User: What surface does this nanobody cover on its target, an avidin from Alphaproteobacteria?

Target sequence: MKKFLACALFLGAAFVTPAQAQTVRAGTYNVEGTNLDGSAYKGTAKISLTSETTCAIEWKTGSSTSSGICMLYGDSFAAGYVLGKAVGLVVYKVNDDGSLEGAWTISGKDGSGTENLTPQ

Starting nanobody: QVQLQESGGGLVQPGGSLRLSCAASGTILSLSTNGWYRQAPGKERELVASITNAGMKMYAESVEGRFTISRDNVKNTLYLQMNSLKPEDTAMYYCRDHRTGSWGQGTQVTVSS

Predicted starting complex, target first:
């Protein structure tokens, strides 16, 4: 004589993830990125605020340094930089943990590299 | 006519807290980036914090983790919550609306032992 267990209905808890404010932190970041040829690079970057919408950014990667300007406007964070005579752009996704996930390009070349910034 | 009116400044001991308010009329703060600036005697006016129309924020390195910018869109009011105040935070604090380029008249914060 087999007893069948009653099927209990389980009401799953719905997890609601609260919206978090995204913040671009001033200060020093570790840099990890990829070049257009897929080779890796590392370094540091420093972000310094210059107005309610603008910042300065300086990179040290390998033996190179470069400088640029950046802007936070609406939900977009982007930087422009100069490397020799070339002009570059990078756009970053601002993560909730303060890290920045970027894609960059540079004049005279097709495609994009990657660059991730992690607050120190 | 655009008016920005700061309030909430005062005298506080080191480690204390203050909440600054900036009530706006003649503009809608949530349509633009808004900022808090400060100016200490003999120094240039500097950005302390900003918040975009989408709610994204920036903080000066010197105040990160101690100050919080926020905006109440119903009250059309910008806030700066200042915790763990230091003597170096002593300054006149101003709010700014980027769209109109407007400034408030400022509110004095003094942190002294």
């Amino acid at each position: 004589m087999k007893k069948f267990l009653a099927c209990a209905l389980f009401l799953g808890a719905a997890f609601v993830t609260p919206a978090q404010a995204q913040t671009v932190r001033a200060g020093t970041y570790n840099v990890e990125g990829t070049n257009l040829d897929g080779s890796a690079y590392k370094g540091t970057a420093k972000i310094s605020l210059t107005s309610e919408t603008t910042c300065a950014i300086e990179w040290k990667t390998g033996s190179s340094t470069s400088s640029g300007i950046c802007m936070l406007y609406g939900d977009s964070f982007a930087a422009g930089y100069v490397l020799g005579k070339a002009v570059g752009l990078v756009v970053y996704k601002v993560n909730d943990d303060g890290s920045l996930e970027g894609a960059w390009t540079i004049s005279g070349k097709d495609g994009s590299g990657t660059e991730n910034l992690t607050p120190q | 006519q655009v008016q920005l009116q700061e309030s909430g400044g005062g005298l506080v001991q080191p480690g204390g807290s203050l909440r600054l308010s900036c009530a706006a009329s003649g503009t809608i703060l949530s349509l633009s980036t808004n900022g808090w600036y400060r100016q200490a005697p003999g120094k240039e006016r500097e950005l302390v914090a900003s918040i975009t129309n989408a709610g994204m924020k920036m903080y000066a390195e010197s105040v990160e983790g101690r100050f919080t910018i926020s905006r109440d869109n119903v009250k059309n009011t910008l806030y700066l919550q200042m915790n763990s105040l230091k003597p170096e935070d002593t300054a006149m604090y101003y709010c700014r609306d980027h769209r109109t380029g407007s400034w408030g008249q400022g509110t004095q914060v003094t942190v002294s032992s």

Model: It covers strands and loops around target residues 22–27, 49–53 and 72–75, numbered sequentially along each chain rather than by an antibody scheme. All structures and binding outcomes here are computational predictions, with no experimental measurements behind them.

The binder's CDR2 pairs its backbone with target Q22 and V24 and lays M56 and M58 against target L72. Binder Y37, S50, R96 and H98 surround target E52. I will mark target residues as such; all others are the binder's.

User: What happens with M58→A and H98→Q?

Model: The calculation disfavors this design against the start, which remains the incumbent, or best so far. Alanine still touches target L49 but no longer reaches target T53 and L72. Glutamine stays against target E52 without histidine's hydrogen bond. Either loss could matter.

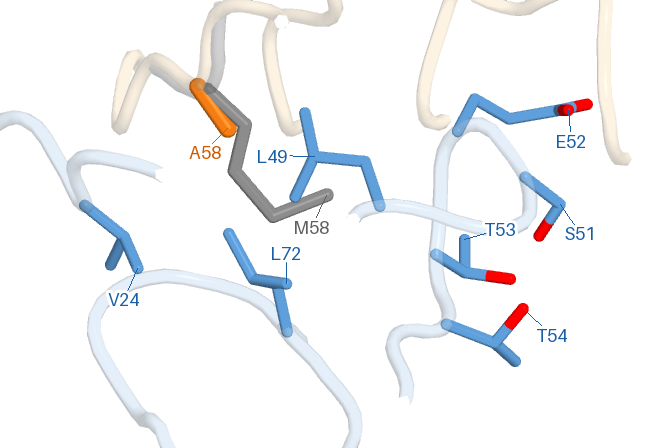
M58→A near target L49, T53 and L72, with the old side chain gray, the new one orange and target residues blue. Each close-up shows one of several predicted models, with close polar atoms joined by dashes; a bond that most other predictions lack is treated as absent in the text.

User: And N53→D with Y59→S?

Model: This design is favored and becomes the incumbent. Binder position 53 only grazes target G74 either way. Y59 rests on target T23, whereas S59 makes backbone hydrogen bonds with target V24 and A26, and M58 adds contact with target E52. Closer backbone pairing may explain the gain, though neither edit is tested alone.

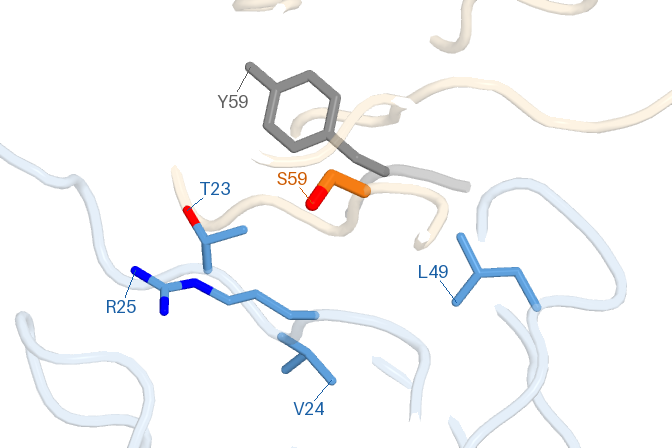
Y59→S beside target T23, V24 and R25.

User: How about S50→Y and K57→T?

Model: They are strongly disfavored. Tyrosine reaches target L49 and L72 but gives up serine's hydrogen bond to the backbone of target E52, and Y37 loses its equivalent bond. T57 keeps the backbone pairing and adds a hydrogen bond to target T23, so the disturbance around position 50 seems the likelier cost.

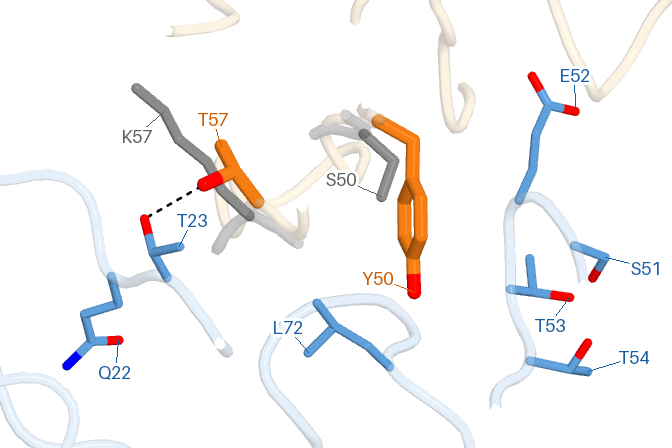
K57→T and S50→Y with target T23, E52 and L72.

User: What does M58→A do alongside S59→Y?

Model: The calculation disfavors the pair. Of methionine's partners, alanine keeps only target L49. Tyrosine returns to target T23 and retains the backbone bond to target A26, but loses the one to target V24. Both hydrophobic packing and backbone pairing thin out.

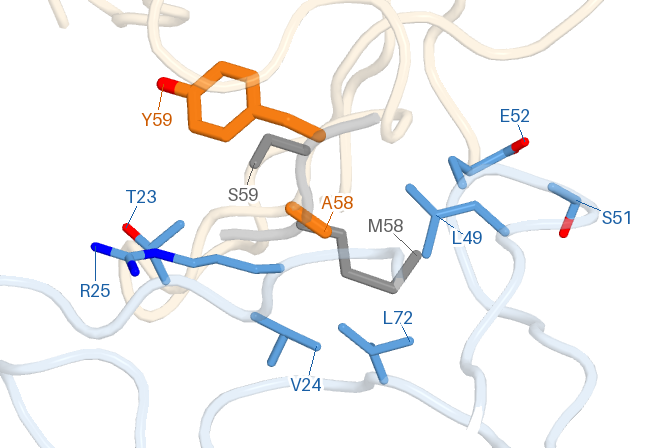
M58→A and S59→Y among target T23, V24, L49 and L72.

User: What about S50→R with R96→K?

Model: This design is heavily disfavored. It has no reliable predicted placement, so its contacts cannot be read. Although arginine's charge complements target E52, it may be too long for the space serine occupies.

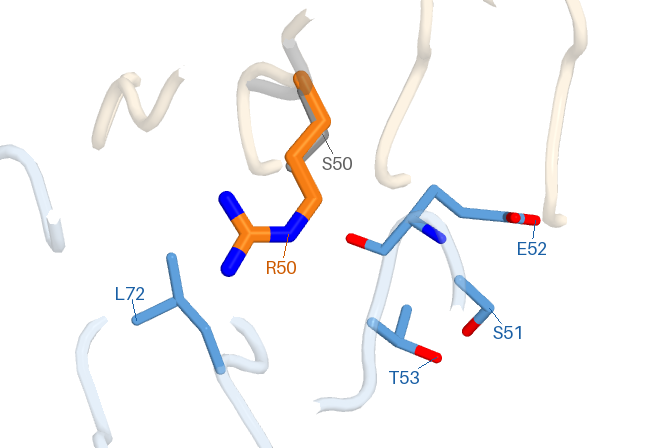
S50→R laid onto the incumbent's pose, near target E52 and T53.

User: And K57→Q with R96→K?

Model: The calculation favors this design, and both edits carry forward into the new incumbent. Q57 keeps lysine's contacts with target A21 and T23 and the same backbone pairing. In CDR3, K96 preserves the salt bridge to target E52 and now also packs against it. That closer fit may help; the contacts show no reason for a gain at position 57.

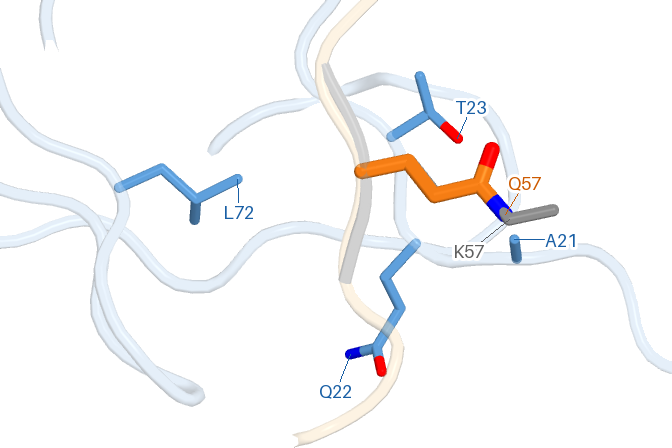
K57→Q beside target A21, Q22 and T23.

User: How do S50→T and M56→Q fare?

Model: They are disfavored by a wide margin. Threonine preserves the hydrogen bond to the backbone of target E52, while glutamine trades target V94 for target V24. M58 shifts partners, and S59 loses its backbone bond to target V24. Threonine's extra methyl group or a polar amide on a partly hydrophobic patch could be responsible.

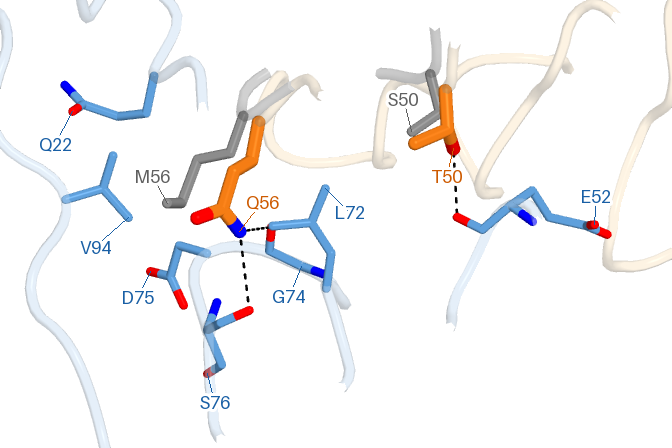
M56→Q and S50→T with target E52, L72, D75 and V94.

User: What of T33→K and T52→D?

Model: The calculation strongly disfavors them and finds no dependable binding arrangement. In the incumbent, T33 in CDR1 touches target E52 and T53, while binder T52 rests on target L72 and hydrogen-bonds to the backbone of target G74. Charged replacements may fit these close contacts poorly.

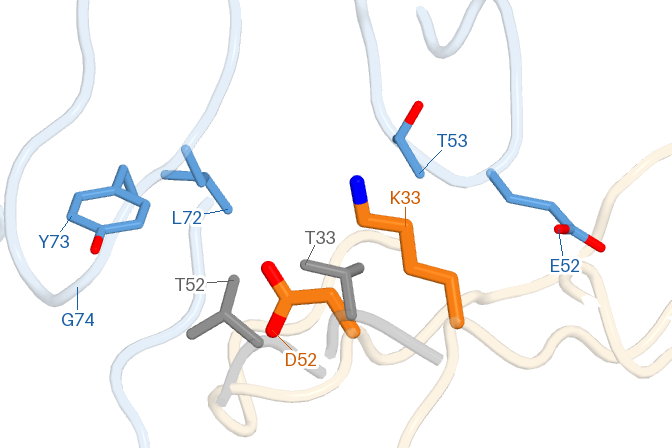
T33→K and T52→D near target E52, T53, L72 and G74.

User: Suppose the edits are Q57→L and H98→E.

Model: That design is sharply disfavored. Leucine keeps glutamine's contacts, but E98 replaces a hydrogen bond to target E52 with a nearby negative charge. Y37 also loses its bond to that residue's backbone. Repulsion between the two carboxylates is a plausible cause.

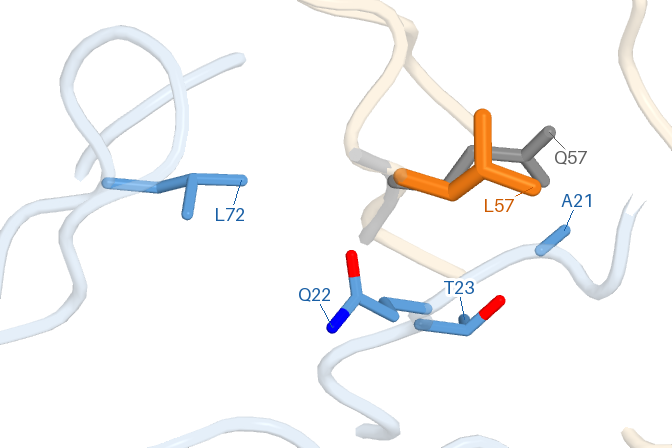
Q57→L beside target A21, Q22 and T23.

User: What about restoring starting residues with Q57→K and S59→Y?

Model: The reversal is disfavored. Contacts at position 57 stay the same, while tyrosine leans on target T23 and forfeits both of serine's backbone bonds. This supports the inference that serine lets the two backbones pair more fully.

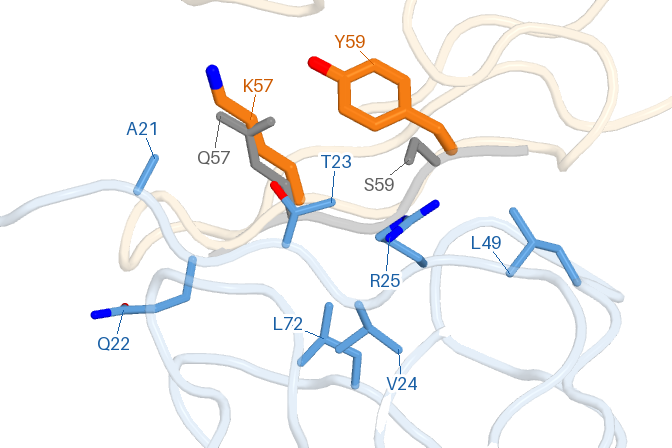
Q57→K and S59→Y along target A21 through R25.

User: And G35→N with M58→Y?

Model: These edits are strongly disfavored, and the binder's placement becomes uncertain. G35 in CDR1 lies just within reach of target E52, and M58 sits against target L49 and L72. Added bulk at either site could prevent a close approach.

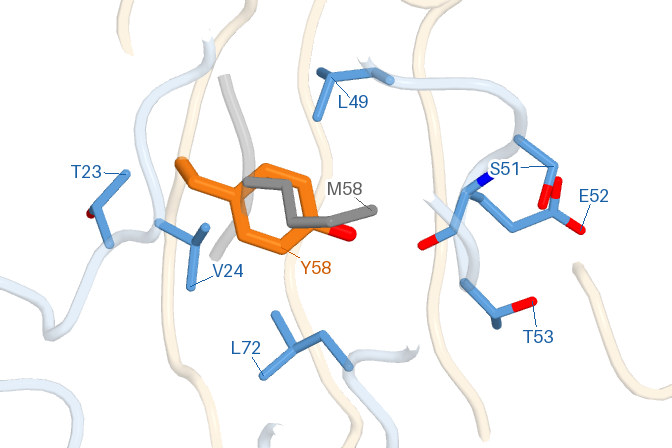
M58→Y laid onto the incumbent's pose, among target L49, T53 and L72.

User: How does S50→N with S59→A compare?

Model: The calculation heavily disfavors it. Asparagine retains serine's contacts with target E52, but A59 loses the backbone bonds to target V24 and A26, and M58 slips off target E52 and T53. Small size alone may be insufficient at position 59, although N50 could share the blame.

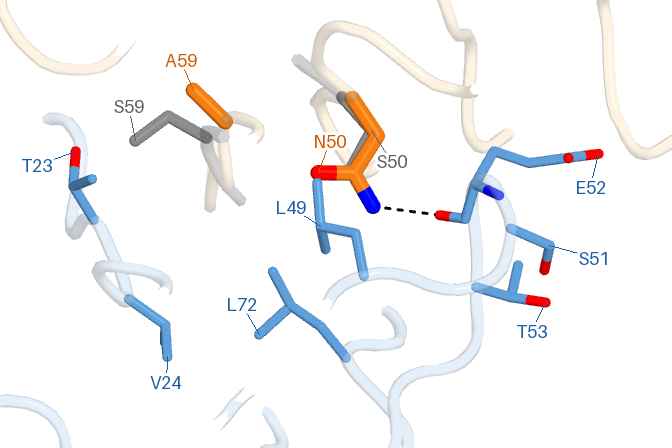
S59→A and S50→N with target V24, L49 and E52.

User: What happens with G35→L and S50→A?

Model: This design is also strongly disfavored. Leucine presses against target E52, while alanine lacks the hydroxyl that bonds to that residue's backbone. Y37 loses its backbone bond there too, and T33 loses its packing. The new nonpolar contact apparently cannot replace the polar network.

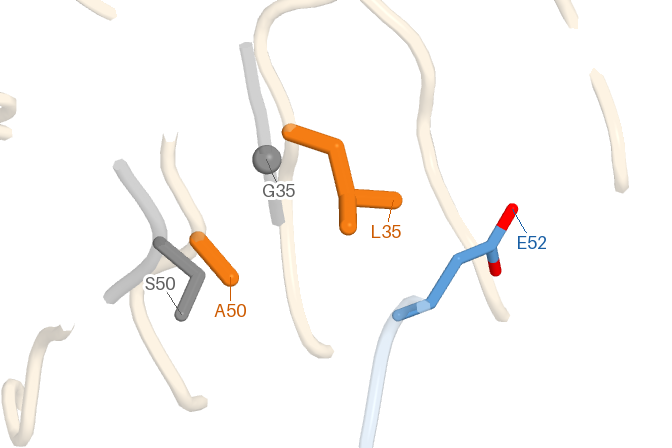
S50→A and G35→L around target E52.

User: And Q57→K with H98→G?

Model: The calculation disfavors them by a large margin. Position 57 again keeps its contacts, but glycine leaves none of histidine's hold on target E52 and T53. Y37 also loses its bond to the target backbone. Removing the histidine probably accounts for much of the decline.

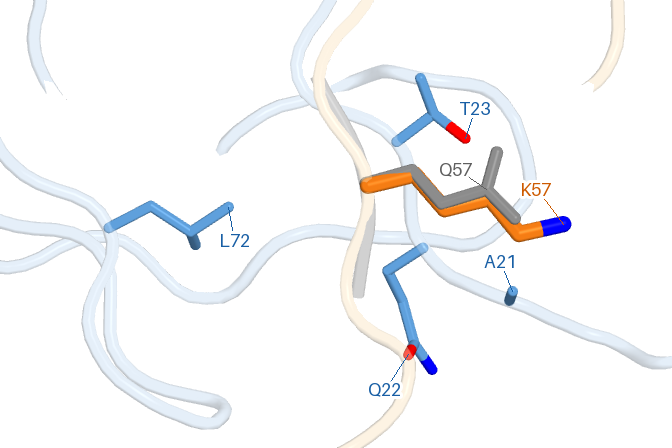
Q57→K near target A21, Q22 and T23.

User: What about K96→R and H98→Q?

Model: The pair is disfavored. Arginine keeps the salt bridge to target E52 without lysine's packing, and glutamine only brushes target E52 and T53. Even these conservative exchanges appear to loosen the fit around the glutamate.

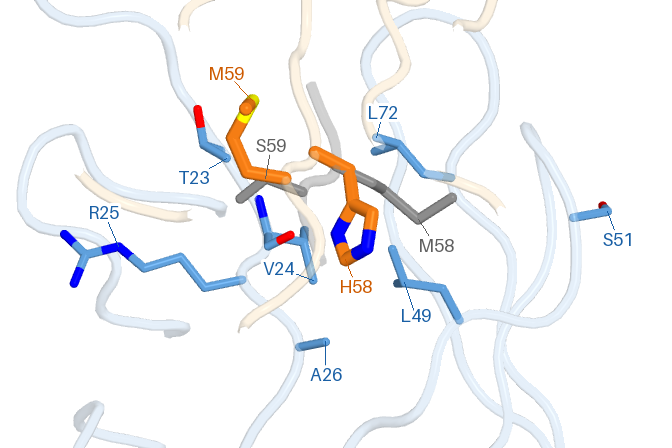
M58→H and S59→M laid onto the incumbent's pose, near target V24, L49 and L72.

User: Separately, how do M58→H and S59→M fare against the same incumbent?

Model: They are heavily disfavored, with no trustworthy placement for the binder. A rigid, polar histidine may substitute poorly for flexible methionine against target L49 and L72, and a longer side chain at position 59 may obstruct backbone pairing.

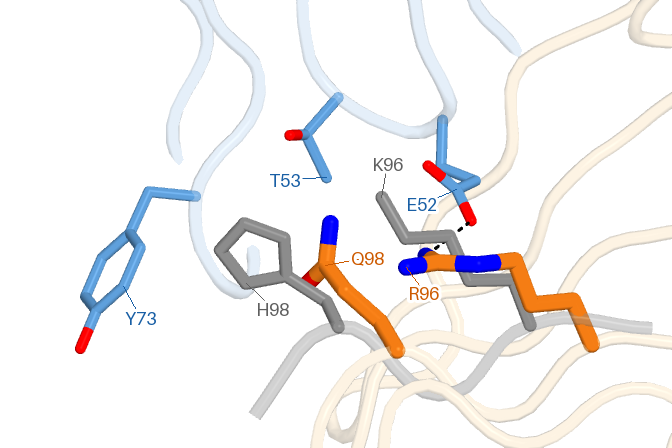
H98→Q and K96→R near target E52, T53 and Y73.

User: And G35→Y with S59→W?

Model: The calculation strongly disfavors this design and cannot settle on a bound position. Large rings replace small residues beside target E52 and at the backbone pairing with target V24 and A26. Crowding is a reasonable guess, but there are no contacts to confirm it.

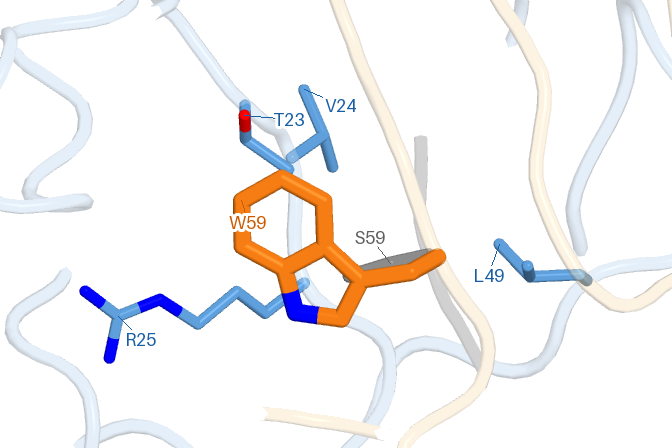
S59→W laid onto the incumbent's pose, beside target T23, V24 and R25.

User: Which design comes out best overall?

Model: The incumbent carrying N53→D, K57→Q, Y59→S and R96→K is strongly favored over the start, and its interface is predicted with confidence.

Final nanobody: QVQLQESGGGLVQPGGSLRLSCAASGTILSLSTNGWYRQAPGKERELVASITDAGMQMSAESVEGRFTISRDNVKNTLYLQMNSLKPEDTAMYYCKDHRTGSWGQGTQVTVSS

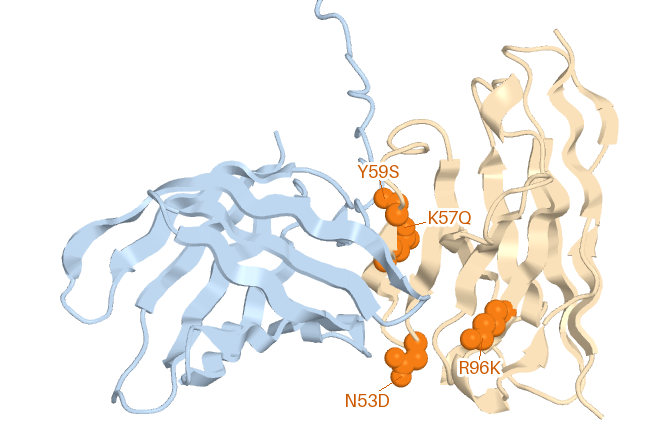
The whole final complex, with the target pale blue, the binder pale orange and side chains that differ from the start as orange spheres.

User: What does this target want from a binder?

Model: The predictions favor a close polar enclosure for target E52: hydrogen bonds from Y37, S50 and H98, a salt bridge from K96, and glycine at position 35 to leave room. They also favor backbone pairing with target Q22, V24 and A26 through binder positions 57 and 59. Position 57 keeps that pairing with several side chains, whereas only serine among those tried at 59 makes both of its bonds. Flexible, hydrophobic M56 and M58 cover the patch formed by target L49, L72 and V94, with binder T33 and T52 adding close contacts nearby.

Because the edits come in pairs, individual preferences remain inferences. The predictions argue against bulk at 35 or 59, replacing S50, shortening M58, making either methionine polar, and removing H98 or putting a negative charge in its place.